The target is ribosomal protein S8 from Chloropicon.

Target sequence: MNTFSNFYSRVQNAQRLGDPLVSMPWTHKTWRLAIALKRLKYIEDFEISSKSEKSKGNFKKDFPKILLHLIPGGFSYLKQVSKPSRRVYRKAKDIKIHERPYGSFIVSTNLGLLSCQEAKTMNLGGEVLCEVY

Starting nanobody (VHH), numbered sequentially along the chain: EVQLLESGGGEVQPGGSLRLSCAASGFTISTSTVSWYRQAPGKQREWVSIIYKSGNAYYAESVKGRFTISRDNAKNTLYLQMSSLRAEDTAVYYCARITYDPYSISGGPAAYWGQGTLVTVKP

This is the structural model for those sequences.
């Protein structure tokens, strides 16, 4: 399952339709993306449902899910850059600043998911995951 | 048990105002994400306004500038102040608590809904 592809499509569709809430399966990758988007203020928050909680004396292990809390108008574009069929890597010296003032590329580095501006400032390269503006 | 009870609906003239209330029990409004939705006859339920746990509030474009969401922590109550009402605002209004239900199969957010309160704006 390509959770990055599903992530971008679900989030972009919710934002385009004006839905403030979008849910998807939790994975390490979707979780890291949610943290980055929140830190960079593209989304309001997120919640994780990681439970084996009982109800009515029964319990059932659910797959963990992540709920994103969107900001209406917080971004107008979110698209995958690096794909399983063609990965995109950039050395620190080759990272370009996004041409839109509040836009960014999200780069997966040794220090985590950073904006292109942050990665360039810290002299870190990595995989360019997506573009957001 | 989570319960939500809407009130304050009724008939109003165009340009008029109403305040909807949603009394909550079984959870704390001030630390929850809570929202208003509405459903007009023959249409799907649509989002109106949300106030996140953080206290940040957002509005659908169709109501921005006319509706205000707020909460009263002492009364554990969510409000929707509606002004400059129009015929297209006629709908049943629902308050909702938005969270995950660990036993939900749908994969979407679990919402706890009230029974709704009817708002009718005369033509």
């Amino acid at each position: 399952m390509n959770t990055f592809s599903n992530f971008y499509s679900r989030v972009q569709n919710a934002q385009r339709l004006g839905d403030p809430l979008v849910s998807m399966p939790w994975t390490h990758k979707t979780w890291r993306l949610a943290i980055a988007l929140k830190r960079l203020k593209y989304i309001e928050d997120f919640e994780i449902s990681s439970k084996s909680e009982k109800s009515k004396g029964n319990f059932k292990k659910d797959f963990p899910k992540i709920l994103l809390h969107l900001i209406p108008g917080g971004f107008s574009y979110l698209k995958q850059v690096s794909k399983p069929s063609r990965r995109v890597y950039r050395k620190a010296k080759d990272i370009k600043i996004h041409e839109r003032p509040y836009g960014s590329f999200i780069v997966s580095t040794n220090l985590g998911l950073l904006s292109c501006q942050e990665a360039k400032t810290m002299n870190l390269g990595g995989e360019v995951l997506c573009e957001v503006y | 048990e989570v319960q939500l009870l809407e009130s304050g609906g009724g008939e109003v003239q165009p340009g008029g105002s109403l305040r909807l209330s949603c009394a909550a029990s079984g959870f704390t409004i001030s630390t929850s994400t809570v929202s208003w939705y509405r459903q007009a006859p023959g249409k799907q339920r649509e989002w109106v306004s949300i106030i996140y746990k953080s206290g940040n509030a957002y509005y659908a474009e169709s109501v921005k500038g006319r509706f205000t969401i707020s909460r009263d922590n002492a009364k554990n109550t969510l409000y929707l102040q509606m002004s400059s009402l129009r015929a297209e605002d006629t709908a049943v209004y629902y308050c909702a608590r938005i969270t995950y239900d660990p036993y939900s199969i749908s994969g979407g957010p679990a919402a706890y809904w009230g029974q709704g309160t009817l708002v009718t704006v005369k033509p």

All structures and binding effects described here are predictions, and none has been measured.

## Candidate 1: I105P

With I105P in CDR3, predicted affinity rises sharply, and this becomes the baseline. Neither isoleucine nor proline keeps a steady contact with the target, so the effect is probably indirect, perhaps a stiffening of the loop. Binder K53 gains a salt bridge to target D45, while binder T99 and the Y100 backbone gain hydrogen bonds to target E47. Some contacts are lost, including the bond from binder Y52 to the target's P20 backbone.

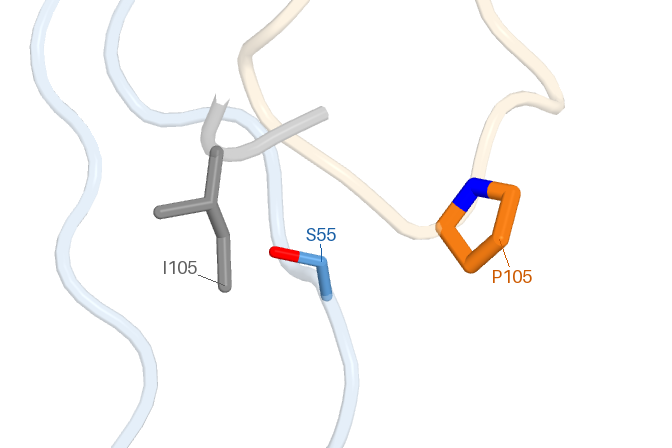
I105P near target S55, with the old binder laid onto the new pose, the old side chain gray, the new one orange and target residues blue. In every panel, a dashed line is a polar contact in that particular model; some don't hold up in repeat predictions, and the text doesn't count them.

## Candidate 2: Y52T/Y100F

Y52T/Y100F ranks far below the baseline. In CDR2, Y52 normally lies against target E44 and H69 and hydrogen-bonds to the L70 backbone, while CDR3's Y100 bonds to target S23. Threonine has less reach and phenylalanine lacks the hydroxyl, but the candidate has no reliable bound structure to show which loss matters.

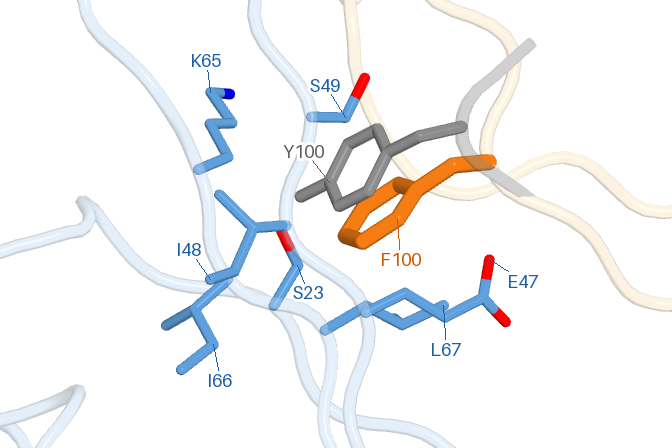
Y100F with target S23, E47, S49, K65 and L67.

## Candidate 3: T33S/Y52V

Combining T33S in CDR1 with Y52V is predicted to be very damaging. Binder T33 only grazes target H69, whereas valine removes the ring and hydroxyl that Y52 presents to the target. That makes position 52 a plausible cause, although the complex is too uncertain to interpret and T33S may contribute.

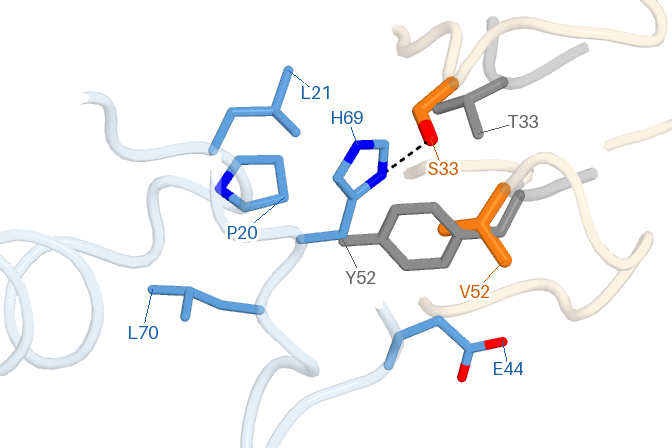
T33S/Y52V with target P20, L21, E44, H69 and L70.

## Candidate 4: Y52M/Y58M

Predicted affinity falls steeply with Y52M/Y58M, both in CDR2. In the baseline, Y58 hydrogen-bonds to target E44 and rests against I71 and P72. Methionine keeps hydrophobic bulk but offers neither a flat ring nor a hydroxyl, which may explain why no dependable binding arrangement emerges.

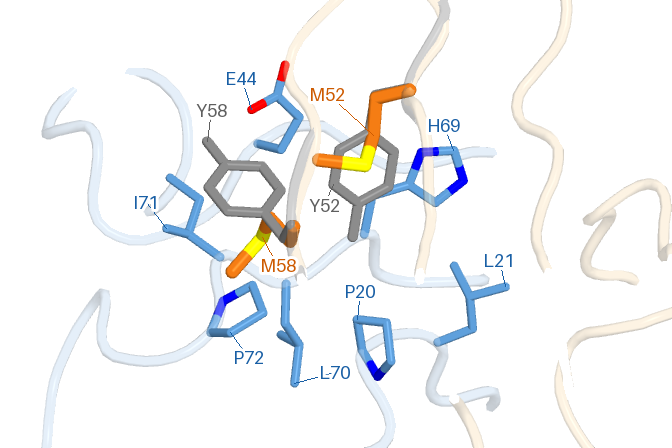
Y52M/Y58M laid onto the baseline pose, with target E44, H69, L70, I71 and P72.

## Candidate 5: T33V

T33V alone causes a large decrease in predicted affinity. Valine swaps threonine's hydroxyl for a methyl, still brushes target H69 and now grazes E47 too. The binder shifts, losing the contacts of its I50, K53 and T99 with target L21, D45 and E47, respectively. Despite its light contact, T33 may help set how the binder sits.

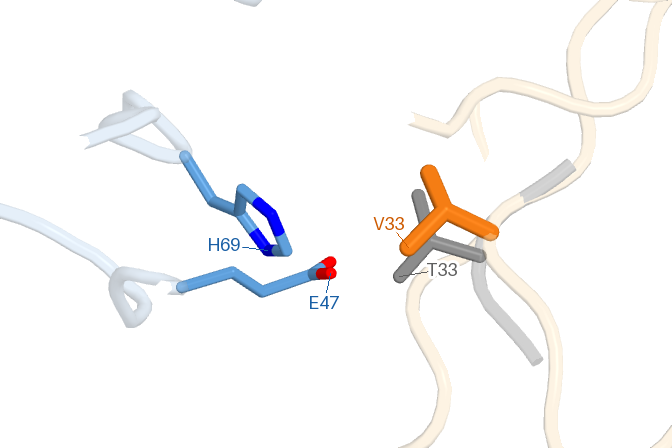
T33V beside target E47 and H69.

## Candidate 6: Y58F/P105T

Y58F/P105T ranks lower than the baseline. Binder F58 keeps the packing against target I71 and P72 but has no hydroxyl for E44. Position 105 still makes no lasting contact, and the salt bridge from binder K53 to target D45 disappears. The missing hydroxyl, the missing proline or both could be responsible.

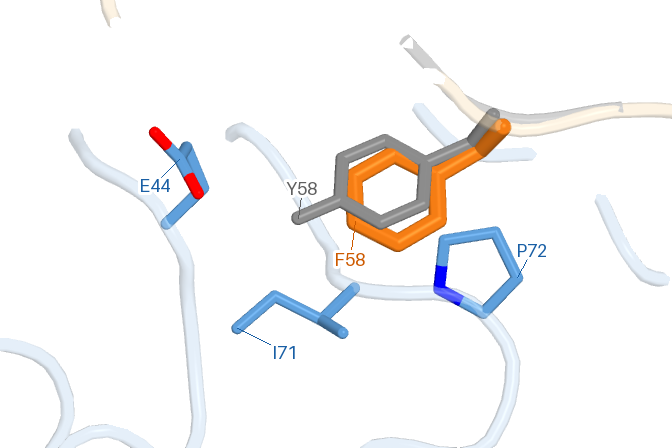
Y58F with target E44, I71 and P72.

## Candidate 7: P102F

The CDR3 substitution P102F lowers predicted affinity. Phenylalanine packs against target K65, where proline had no steady partner, but the binder loses its T99 and Y100 hydrogen bonds to target E47 and its salt bridge to D45. The new packing seems not to repay the disturbance.

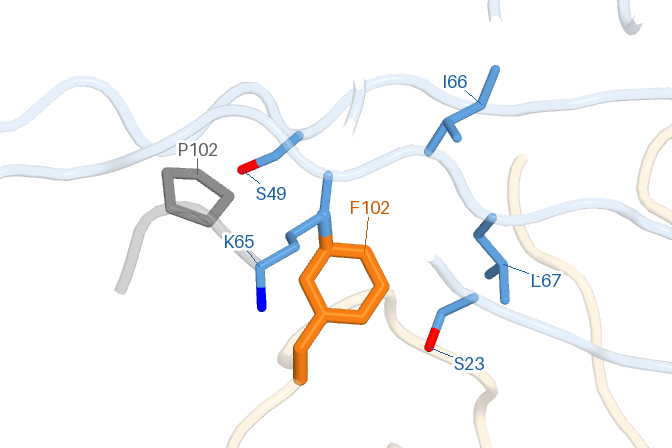
P102F with target S23, S49, K65 and L67, the old binder laid onto the new pose.

## Candidate 8: Y52W

Y52W is predicted to be strongly damaging. Tryptophan retains target E44 and H69 and adds packing with P20 and L21, but loses the hydrogen bond to the L70 backbone. The binder moves, pulling its W47 off target P20 and its I50 off target L21. The larger ring apparently gains surface at its neighbours' expense.

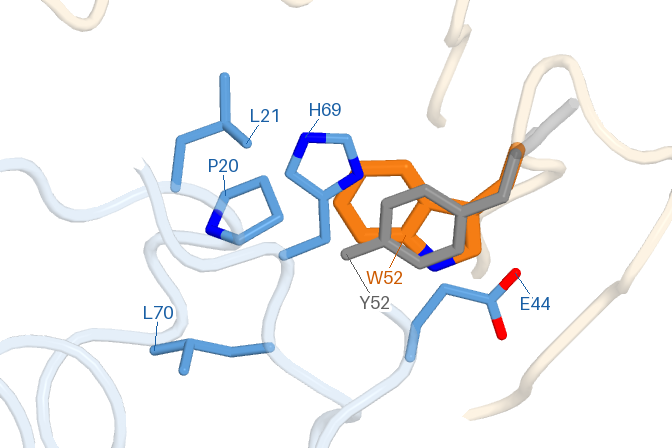
Y52W among target P20, L21, E44, H69 and L70.

## Candidate 9: Y100A/P102Y

Predicted affinity increases with Y100A/P102Y, and both CDR3 substitutions join I105P in the baseline. Alanine stays against target E47, I48 and S49, giving up tyrosine's bond to S23 and its packing along K65 to L67. Binder Y102 only skims target E53 and K65.

The binder repositions, and its D101 now hydrogen-bonds to the side chain and backbone of target S50, while its Y52 regains the target's P20 backbone. These gains may outweigh the lost links from binder K53 and T99 to target D45 and E47, though neither substitution can take sole credit.

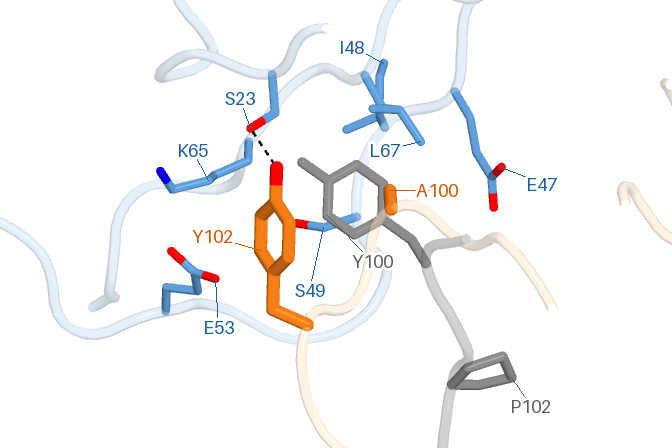
Y100A/P102Y with target E47, I48, S49, E53 and K65.

## Candidate 10: T33L/I50T

T33L/I50T ranks far lower than the new baseline. Leucine turns a light touch on target H69 into packing with H69 and L21. In CDR2, however, the smaller, polar T50 scarcely reaches target P20, where isoleucine covered P20 and L21. Binder D101 also loses its bonds to target S50. Either substitution could account for the drop.

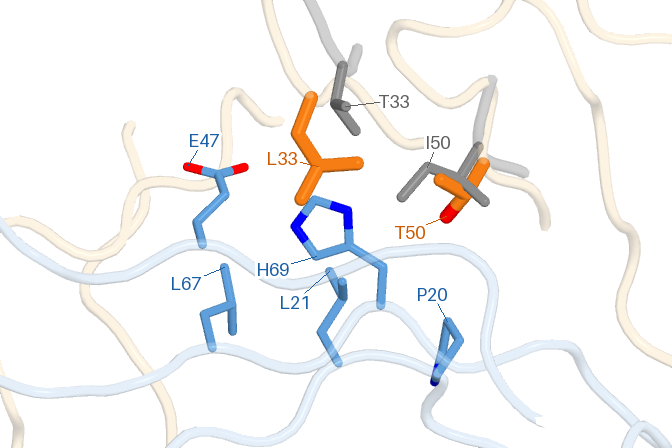
T33L/I50T with target P20, L21 and H69.

## Candidate 11: Y102R

Y102R is predicted to be tolerated, ranking about level, and the baseline keeps Y102. Tyrosine grazes target E53 and K65, and arginine grazes only K65. Since such different residues perform alike, the ring at 102 probably contributes little directly.

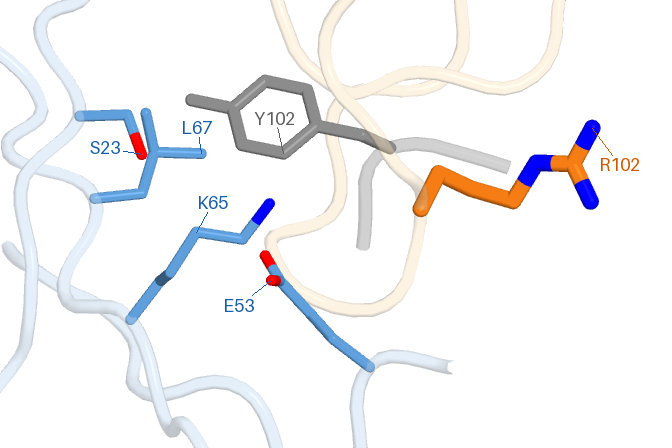
Y102R near target S23, E53, K65 and L67.

## Candidate 12: I50Y/T99S

With I50Y/T99S, predicted affinity decreases greatly. Binder Y50 covers target P20 and L21 as isoleucine did, and S99 in CDR3 keeps threonine's faint contact with target E47 and L67. Binder Y52 loses its bond to the target's P20 backbone, but framework W47 gains one to the target's G18 backbone. These exchanges do not readily explain so large a fall.

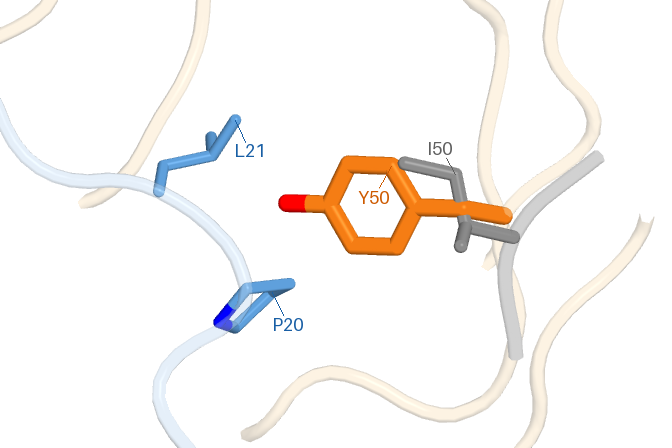
I50Y against target P20 and L21.

## Candidate 13: Y52T/Y102E

Y52T/Y102E is predicted to be highly damaging. Binder T52 still meets target E44 but loses H69 and the backbone hydrogen bonds to P20 and L70. Binder E102 has no persistent contact. The losses at 52 look like the main cause, though the added negative charge may matter too.

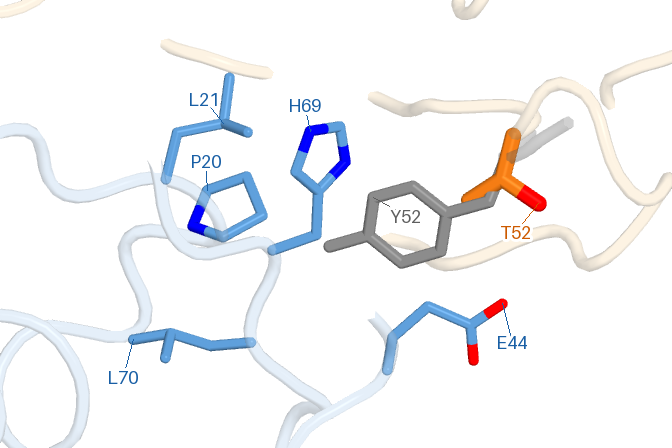
Y52T with target P20, E44, H69 and L70.

## Candidate 14: S54K/Y58L

The CDR2 pair S54K/Y58L ranks much lower. Lysine replaces serine's hydrogen bond to target E44 with a salt bridge, while leucine keeps target P72 but loses E44 and I71. The binder shifts, and its Y52 no longer bonds to the target backbone. A complementary charge seems insufficient to replace this hydrogen-bond network.

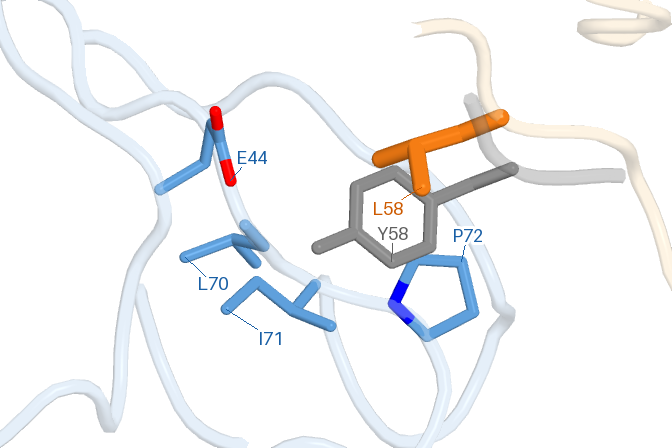
Y58L with target E44, L70, I71 and P72.

## Candidate 15: A100E/Y102W

Predicted affinity falls sharply for A100E/Y102W. Tryptophan packs broadly across target S23, S49 and K65 to L67, well beyond tyrosine's light contact. Glutamate, however, brings a negative charge close to target E47, where alanine packed, and binder D101 loses its bonds to target S50. Repulsion and loop rearrangement are both plausible costs.

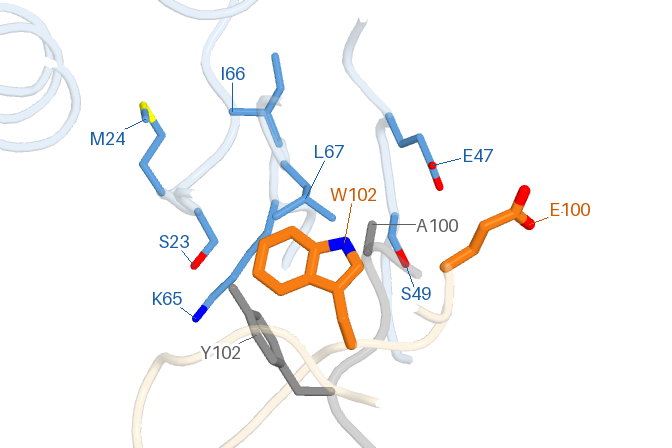
A100E/Y102W with target S23, E47, S49, K65 and L67.

## Candidate 16: T33N

T33N ranks far below the baseline. Asparagine makes a hydrogen bond to target H69, which threonine only brushed, and the binder gains some packing elsewhere. The contacts do not explain this result.

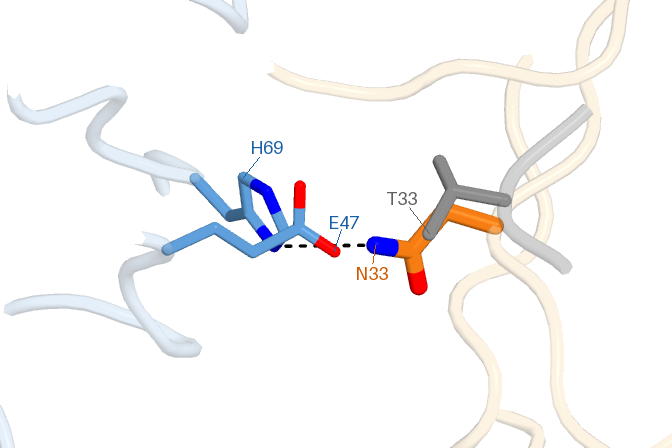
T33N beside target E47 and H69.

## Candidate 17: T99V/Y102P

T99V/Y102P decreases predicted affinity. Valine loses threonine's light contact with target E47, while the restored proline lies against target S49 and forms a backbone hydrogen bond with F63. The binder moves and its D101 no longer bonds to target S50, which may cost more than the new contacts return.

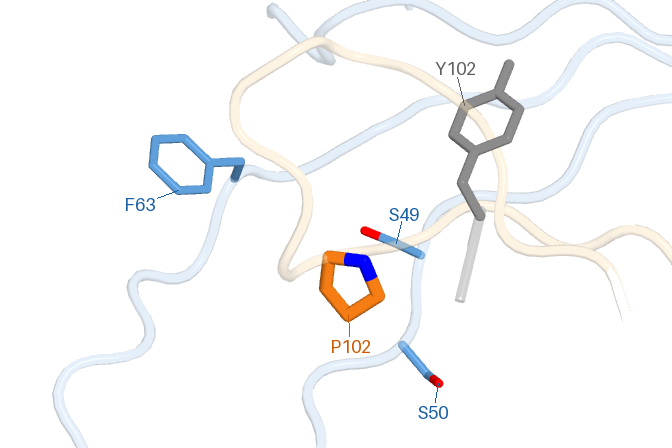
Y102P with target S49, S50 and F63, the old binder laid onto the new pose.

## Candidate 18: Y58E

Y58E is predicted to be severely damaging. Glutamate retains target P72 but loses tyrosine's packing with I71 and its hydrogen bond to E44, as expected when an acid replaces a donor. The binder shifts, and a new salt bridge from its K53 to target E47 evidently does not compensate.

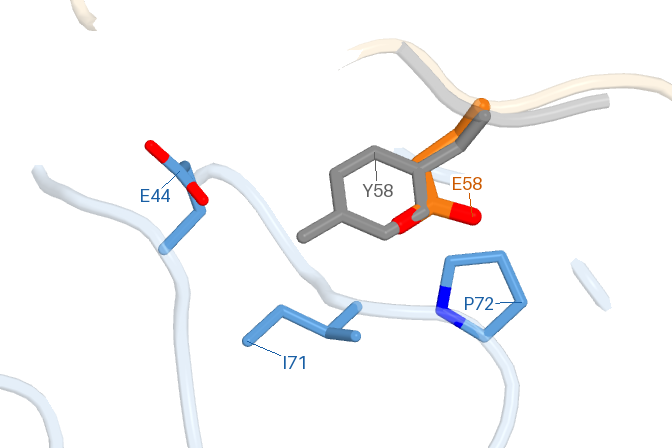
Y58E with target E44, I71 and P72.

## What the predictions favor

The best design is candidate 9, which carries Y100A/P102Y/I105P and has far higher predicted affinity than the start.

Final sequence: EVQLLESGGGEVQPGGSLRLSCAASGFTISTSTVSWYRQAPGKQREWVSIIYKSGNAYYAESVKGRFTISRDNAKNTLYLQMSSLRAEDTAVYYCARITADYYSPSGGPAAYWGQGTLVTVKP

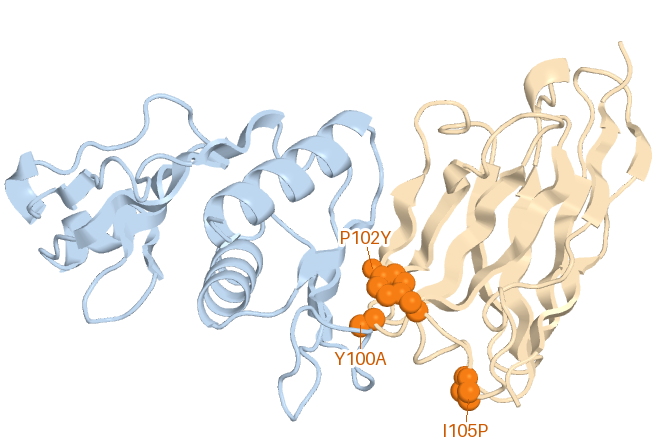
The final complex, with the target pale blue, the binder pale orange and the side chains changed from the start as orange spheres.

The predictions favor an interface anchored by CDR2. Binder S54, N56 and Y58 supply hydrogen bonds to target E44, and the Y58 ring covers target I71 and P72. Position 52 also favors tyrosine, which packs against target E44 and H69 while bonding to the P20 and L70 backbone. Hydrophobic binder residues W47, I50 and I98 cover the patch around target P20 and L21. Every candidate that alters binder position 50, 52 or 58 ranks lower, as does every one that replaces the lightly contacting T33.

In CDR3, the favored combination is proline at 105, a small uncharged residue at 100, and D101 placed to hydrogen-bond with target S50 and K51. Binder position 102 accepts tyrosine or arginine in that setting. The predictions argue against acidic side chains at binder positions 58 and 100, near target E44 and E47, and against larger rings that add packing while displacing existing hydrogen bonds.